The target is a bacterial glutathione S-transferase.

Target sequence: MKLYWCEQTRAFRIVWMLEELGEPYERIRVGIRDGENRDDPDFRAASPMGKVPAISDGSTRLWDSGAICLYLADKYPKDGLGVPIDDPRRGEFLQWLMFTNSVIEPAMVERFMNLEPKPSSYGHGSFDSMIAVLERGVAGGPWIMGERFTAADVLIGSSVHVMDLFGILPDSPLLKDYVERCRDRPALQKALVLDRPA

Starting nanobody, numbered sequentially along the chain: QVQLVEYGGGSVQAGGYLRLSCVASGSLLGFSFLGWYRQAPGKERELVASILNDGNIKYADSVKGRFTISRDNAKNTVYLQMNSLKPEDTAVYYCAAIDISDDYVLYWGQGTQVTVSS

Predicted complex (target, then binder):
Amino acid sequence: MKLYWCEQTRAFRIVWMLEELGEPYERIRVGIRDGENRDDPDFRAASPMGKVPAISDGSTRLWDSGAICLYLADKYPKDGLGVPIDDPRRGEFLQWLMFTNSVIEPAMVERFMNLEPKPSSYGHGSFDSMIAVLERGVAGGPWIMGERFTAADVLIGSSVHVMDLFGILPDSPLLKDYVERCRDRPALQKALVLDRPA
Amino acid sequence: QVQLVEYGGGSVQAGGYLRLSCVASGSLLGFSFLGWYRQAPGKERELVASILNDGNIKYADSVKGRFTISRDNAKNTVYLQMNSLKPEDTAVYYCAAIDISDDYVLYWGQGTQVTVSS
């Protein structure tokens, strides 16, 4: 399996996912800014938008961190980061996986771009409503799905980590405690070391 | 291609002051986030102060009332005024920026040492 990534991008969340799984992978750097491997045909086939992260797994090519996390969780069910299709909580698992890219990411863009909030028009609602949903999600702790850490926590936890890193995470004891629990995981610690600039 | 270079670090006595500068090789107007981080020995890098594109400013609780972040767009420079320095402020200080046009890639300066003696 090949992971196309770049340091200091949201691609680190897939490094974290793979480290939590403990499955073998090869990281291929795509220099978002310096152009390294950006025109590689194998990368462009895996990422039509030219963005990271993307994976190549035999003949399978995927982009989108949510899709990649779901794919990996279902590919390696014995590693315990997924929820099976026939599990009554499968729908809840899918909604948290989708929440990252459909709600959190657009809400962060709204905050960083200083866009006027239009919650009835925007599919993501607002930054404040996104935070409120996250607080409710982690309140039953320790993880977003309850007692077991899953791929939903990789996506949600990496997003809360990024918001905290950039100073836009509200002063929420629930979210601050949650992100510290994520940071205590050896797999995230390793992913952050691998994410350091060269 | 953006480079960030920090200046103004050094050694001071507790209660003293320093002013850090971060000079960007390009326009600050392209950045949605400008921030100062610090890393003490054996600790993780932590956010000290930030300015968002809307002018919203945030400080770490440990520095509120003592540190002031500001920017000079004409000089492509971000400042950190550090007053009432304490020994626990001893760290390497890093400037950071997010270039929104490049998929939110975070740029770091090389760092400048601040040492506060008791």

All structures and outcomes here are predictions, and none rests on measurement.

## Candidate 1

Ser32→Thr + Asp99→Tyr + Asp103→Ser + Val105→Ala comes out behind the starting nanobody, the first template, in the prediction. The set adds a methyl group in CDR1 and strips two negative charges from CDR3. Neither design is placed reliably on the target, so contacts cannot explain the loss.

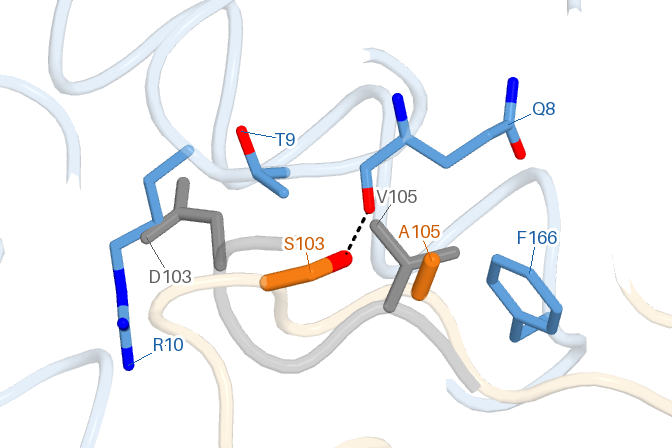
Asp103→Ser + Val105→Ala near target Gln8, Thr9, Arg10 and Phe166, with the old binder laid onto the new pose (old side chains gray, new orange, target blue). Throughout, dashed lines are the polar contacts of just the one model drawn; the text follows the consensus of the predictions, so the two can differ.

## Candidate 2

Predicted affinity is lower with Asn53→Glu + Lys58→Tyr + Asp103→Tyr + Tyr104→Thr. CDR2 becomes more negative, while CDR3 loses an acid and has its aromatic ring moved by one position. The binding mode stays uncertain, and no single replacement can be blamed.

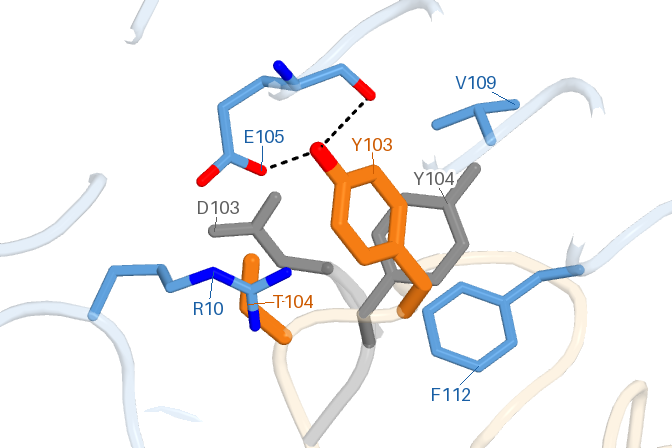
Asp103→Tyr + Tyr104→Thr near target Arg10, Glu105, Val109 and Phe112, with the old binder superimposed on the new pose.

## Candidate 3

Ser32→Ile + Asp102→Leu leaves predicted affinity about the same. Trading polar side chains for hydrophobic ones in CDR1 and CDR3 yields no dependable pose, and the template stays.

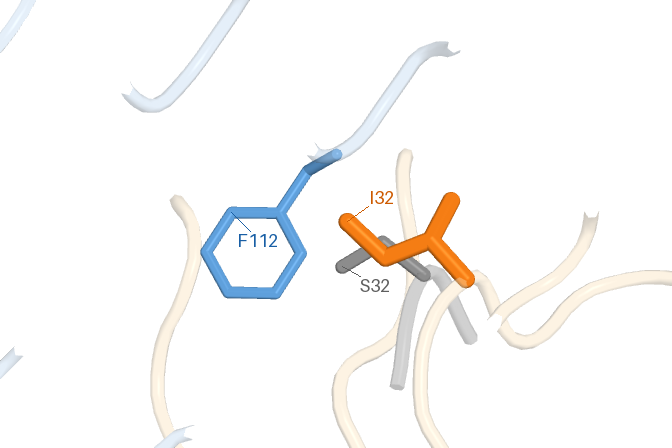
Ser32→Ile beside target Phe112.

## Candidate 4

The predicted effect of Leu52→Met + Asp99→Asn + Ile100→Thr + Tyr107→Asp is negative. CDR2 gains a more flexible side chain, and CDR3 gives up nonpolar surface at positions 100 and 107. Without a trustworthy complex, the cause remains open.

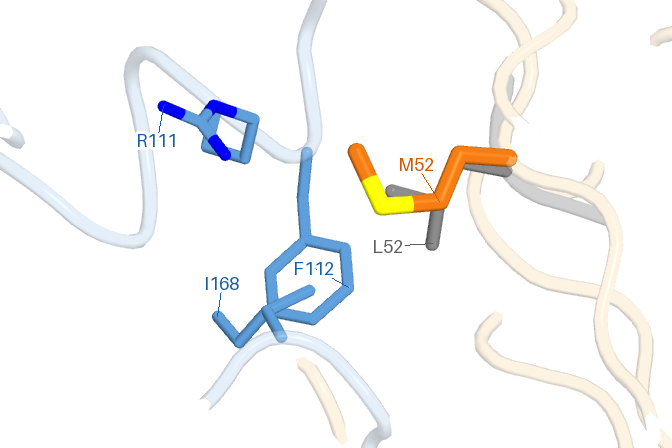
Leu52→Met near target Arg111, Phe112 and Ile168.

## Candidate 5

Leu52→Lys alone gives a predicted loss. This CDR2 position may prefer a hydrophobic side chain to a charged one, although there are no reliable contacts to confirm it.

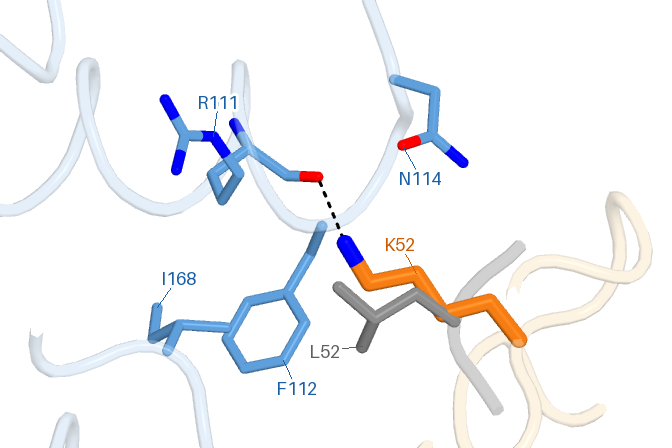
Leu52→Lys near target Arg111, Phe112, Asn114 and Ile168.

## Candidate 6

Phe33→Val + Ile98→Thr + Asp102→Asn + Leu106→Asp is inferior by the score. Three hydrophobic side chains in CDR1 and CDR3 shrink or turn polar, which may remove useful packing surface, but the pose is again unresolved.

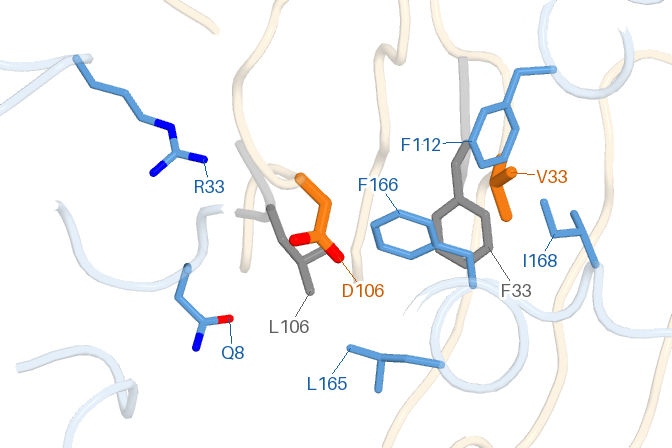
Phe33→Val + Leu106→Asp near target Gln8, Arg33, Phe112, Leu165, Phe166 and Ile168.

## Candidate 7

With Ile98→Leu, predicted affinity is higher. The nanobody now has a well-defined pose, in which Leu98 of CDR3 rests against target Phe112 and Phe166.

The two side chains are equal in size, but leucine branches one carbon farther from the backbone. The benefit therefore probably comes from shape, through either a closer fit to the rings or a more suitable loop conformation. This candidate becomes the template.

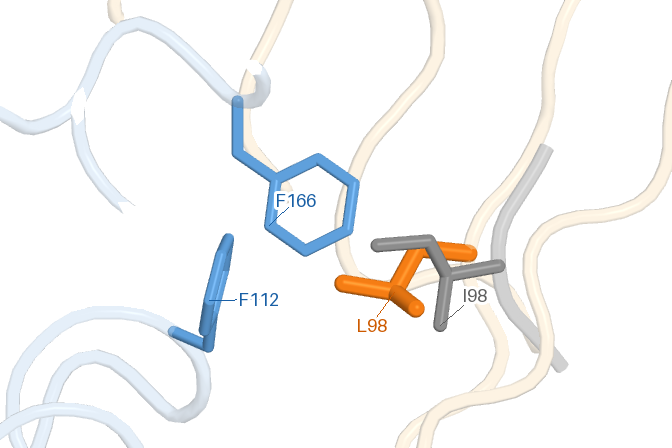
Ile98→Leu beside target Phe112 and Phe166.

## Candidate 8

Asp102→Glu is neutral in the prediction. This CDR3 aspartate only grazes target Arg33, and the longer glutamate only grazes target Ile32. Keeping the charge at so marginal a contact apparently changes little, and Asp102 stays.

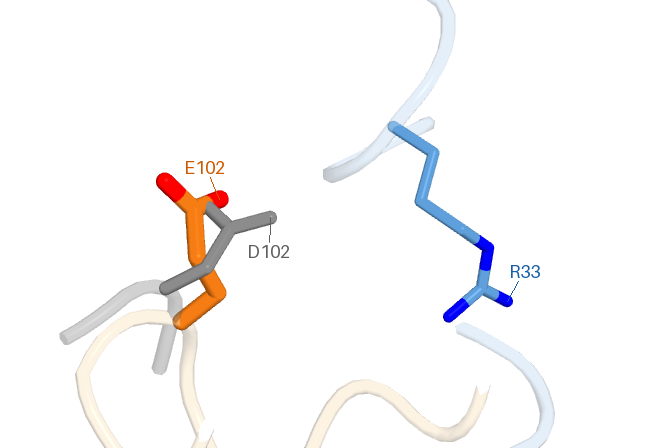
Asp102→Glu near target Arg33.

## Candidate 9

Tyr104→Trp + Val105→Ala brings a large predicted gain. In CDR3, Tyr104 lies against target Arg10, Val109 and Phe112 and hydrogen-bonds to the Val109 backbone. Tryptophan gives up that bond and contacts target Arg10, Met108 and Phe112, where its broader ring plausibly suits both the flat arginine group and the nonpolar neighbors.

Ala105 keeps valine's contact with target Arg33. Elsewhere, binder Tyr107 leaves that arginine, and binder Lys58 no longer sits close to target Lys176, which may relieve repulsion. The two replacements cannot be credited separately, and both enter the template.

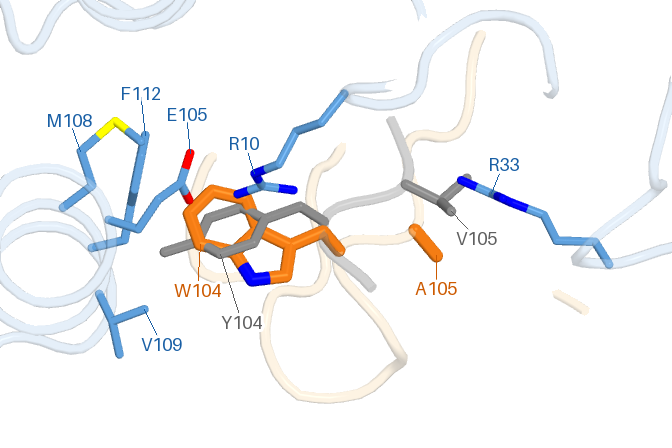
Tyr104→Trp + Val105→Ala among target Arg10, Arg33, Glu105, Met108, Val109 and Phe112.

## Candidate 10

Ser32→Tyr + Asp103→Trp falls far behind in the prediction. Tyr32 keeps serine's contact with target Phe112 and adds Met113. Trp103 also reaches Phe112, but forfeits the aspartate's salt bridge to target Lys51.

Meanwhile, binder Leu52 loses target Phe112, and binder Trp104 exchanges target Met108 and Phe112 for Val162. The new rings seem to crowd out established packing as well as costing a charge pair.

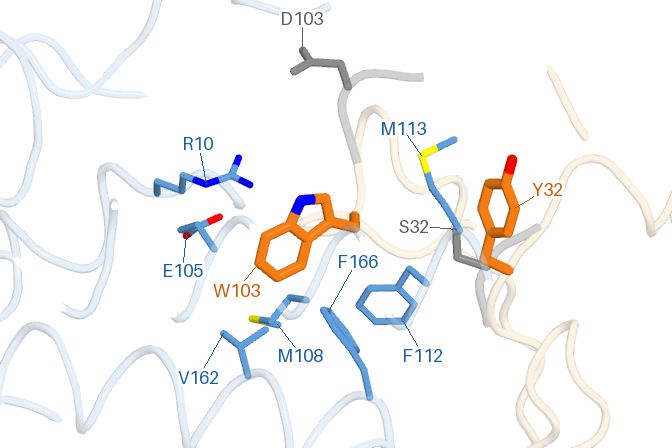
Ser32→Tyr + Asp103→Trp near target Arg10, Met108, Phe112, Met113 and Val162, with the old binder superimposed on the new pose.

## Candidate 11

Ser32→Trp + Leu106→His comes out about level in the prediction. Trp32 extends serine's contact with target Phe112 to Val109 and Met113. His106 touches target Phe166, as leucine does, and adds packing and a backbone-to-backbone hydrogen bond with target Gln8.

The pose also shifts. Binder Asp103 gains a salt bridge to target Arg10, while binder Asp54 trades its salt bridge with target Arg111 for a hydrogen bond to Asn114. Binder Leu52 and Lys58 lose target Ile168 and Gly167, respectively. Gains and losses appear to cancel, and the template is unchanged.

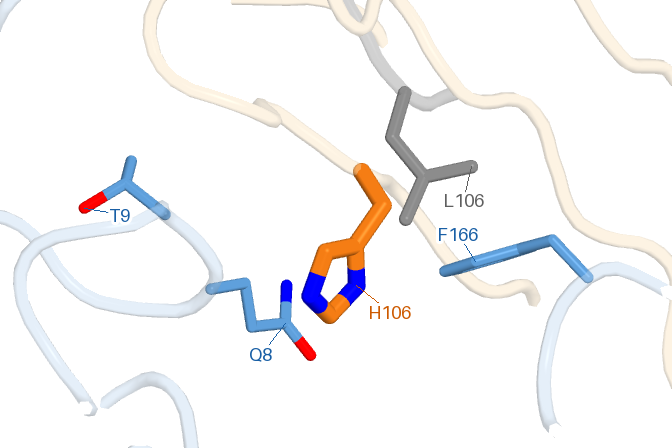
Leu106→His near target Gln8, Thr9 and Phe166.

## Candidate 12

Predicted affinity is far lower for Leu52→Trp + Asn53→Ile + Asn56→Gln + Trp104→Tyr. In the template, Leu52 packs against target Phe112 and Ile168, while the two asparagines merely brush the target. The candidate has no reliable pose. Added bulk at 52 and the smaller ring at 104 are plausible causes, but neither is tested alone.

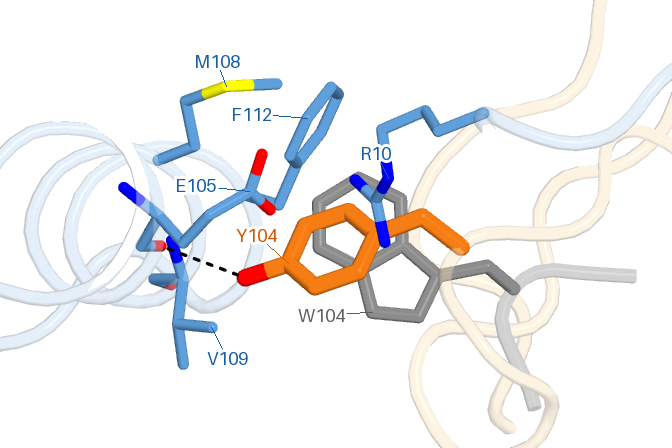
Trp104→Tyr near target Arg10, Glu105, Met108, Val109 and Phe112.

## Candidate 13

Leu98→Met + Ala105→Pro produces a large predicted loss. Position 98 still meets target Phe112 and Phe166, and position 105 still meets target Arg33, so the direct contacts do not explain it.

Methionine is more flexible than leucine, and proline may constrain CDR3 unfavorably. Binder Tyr107 also returns to target Arg33, and binder Lys58 again approaches the like charge of target Lys176, reversing two changes seen in candidate 9.

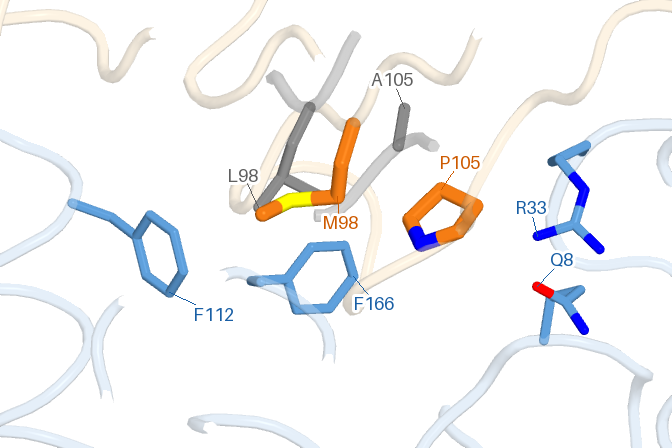
Leu98→Met + Ala105→Pro near target Gln8, Arg33, Phe112 and Phe166.

## Candidate 14

Phe33→Arg + Leu52→Phe is far inferior by the score. In the template, Phe33 lies against target Phe112 and Phe166, and Leu52 against Phe112 and Ile168. After the replacements, the nanobody cannot be placed with confidence. A charge facing this hydrophobic patch is probably costly, though the larger ring at 52 may contribute.

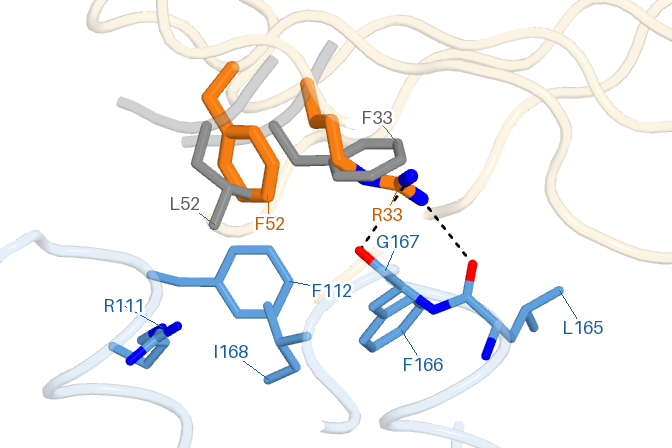
Phe33→Arg + Leu52→Phe near target Arg111, Phe112, Leu165, Phe166, Gly167 and Ile168.

## Candidate 15

The predicted effect of Asn53→Ile + Asp54→Gly + Lys58→His + Ile100→Val is positive. Where Asn53 only brushes target Phe112, isoleucine packs against target Met113. Val100, although smaller than isoleucine, keeps target Phe112 and Met113 and adds Val109.

Gly54 gives up the salt bridge to target Arg111 and most of the contact with Asn114, while binder Leu52 gains contact with Arg111. His58 stays against target Gly167 but lacks lysine's hydrogen bond to the target Leu169 backbone. Better nonpolar packing may outweigh the lost polar bonds, though no replacement is isolated. All four are carried forward.

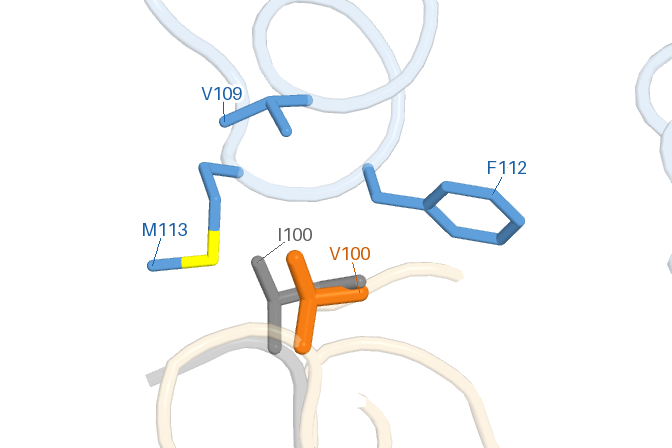
Ile100→Val beside target Val109, Phe112 and Met113.

## The resulting design

Candidate 15 is the best design overall, far ahead of the start in the prediction. It carries Asn53→Ile + Asp54→Gly + Lys58→His + Ile98→Leu + Ile100→Val + Tyr104→Trp + Val105→Ala.

Final sequence: QVQLVEYGGGSVQAGGYLRLSCVASGSLLGFSFLGWYRQAPGKERELVASILIGGNIHYADSVKGRFTISRDNAKNTVYLQMNSLKPEDTAVYYCAALDVSDDWALYWGQGTQVTVSS

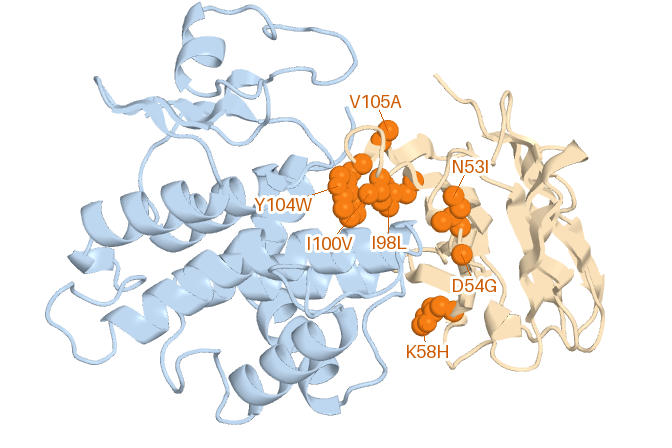
The whole final complex, with the target pale blue, the binder pale orange and side chains that differ from the start as orange spheres.

## What the target wants

The predictions favor a closely fitted hydrophobic surface around target Phe112 and Phe166. Binder Phe33 and Leu98 touch both rings, supported by Leu52 on Phe112 and by Leu47 and Leu106 on Phe166. Aliphatic side chains at binder positions 53 and 100 cover target Met113. Tryptophan at 104, paired with a small alanine at 105, is favored against target Arg10, Met108 and Phe112.

Polar contacts complete the modelled interface. Binder Asp102 and Asp103 form salt bridges with target Arg33 and Lys51, respectively, which suggests keeping both positions acidic. In the nanobody framework, Tyr37 hydrogen-bonds to the target Leu165 backbone and Trp108 to target Gln8.

The predictions disfavor isoleucine at binder position 98 and lysine at 52, and every other candidate that replaces Leu52 also falls behind. Arginine at 33, tryptophan at 103, and methionine at 98 with proline at 105 are suspect, although each is tested only in combination. Around target Phe112, well-fitting side chains appear to count for more than additional aromatic bulk.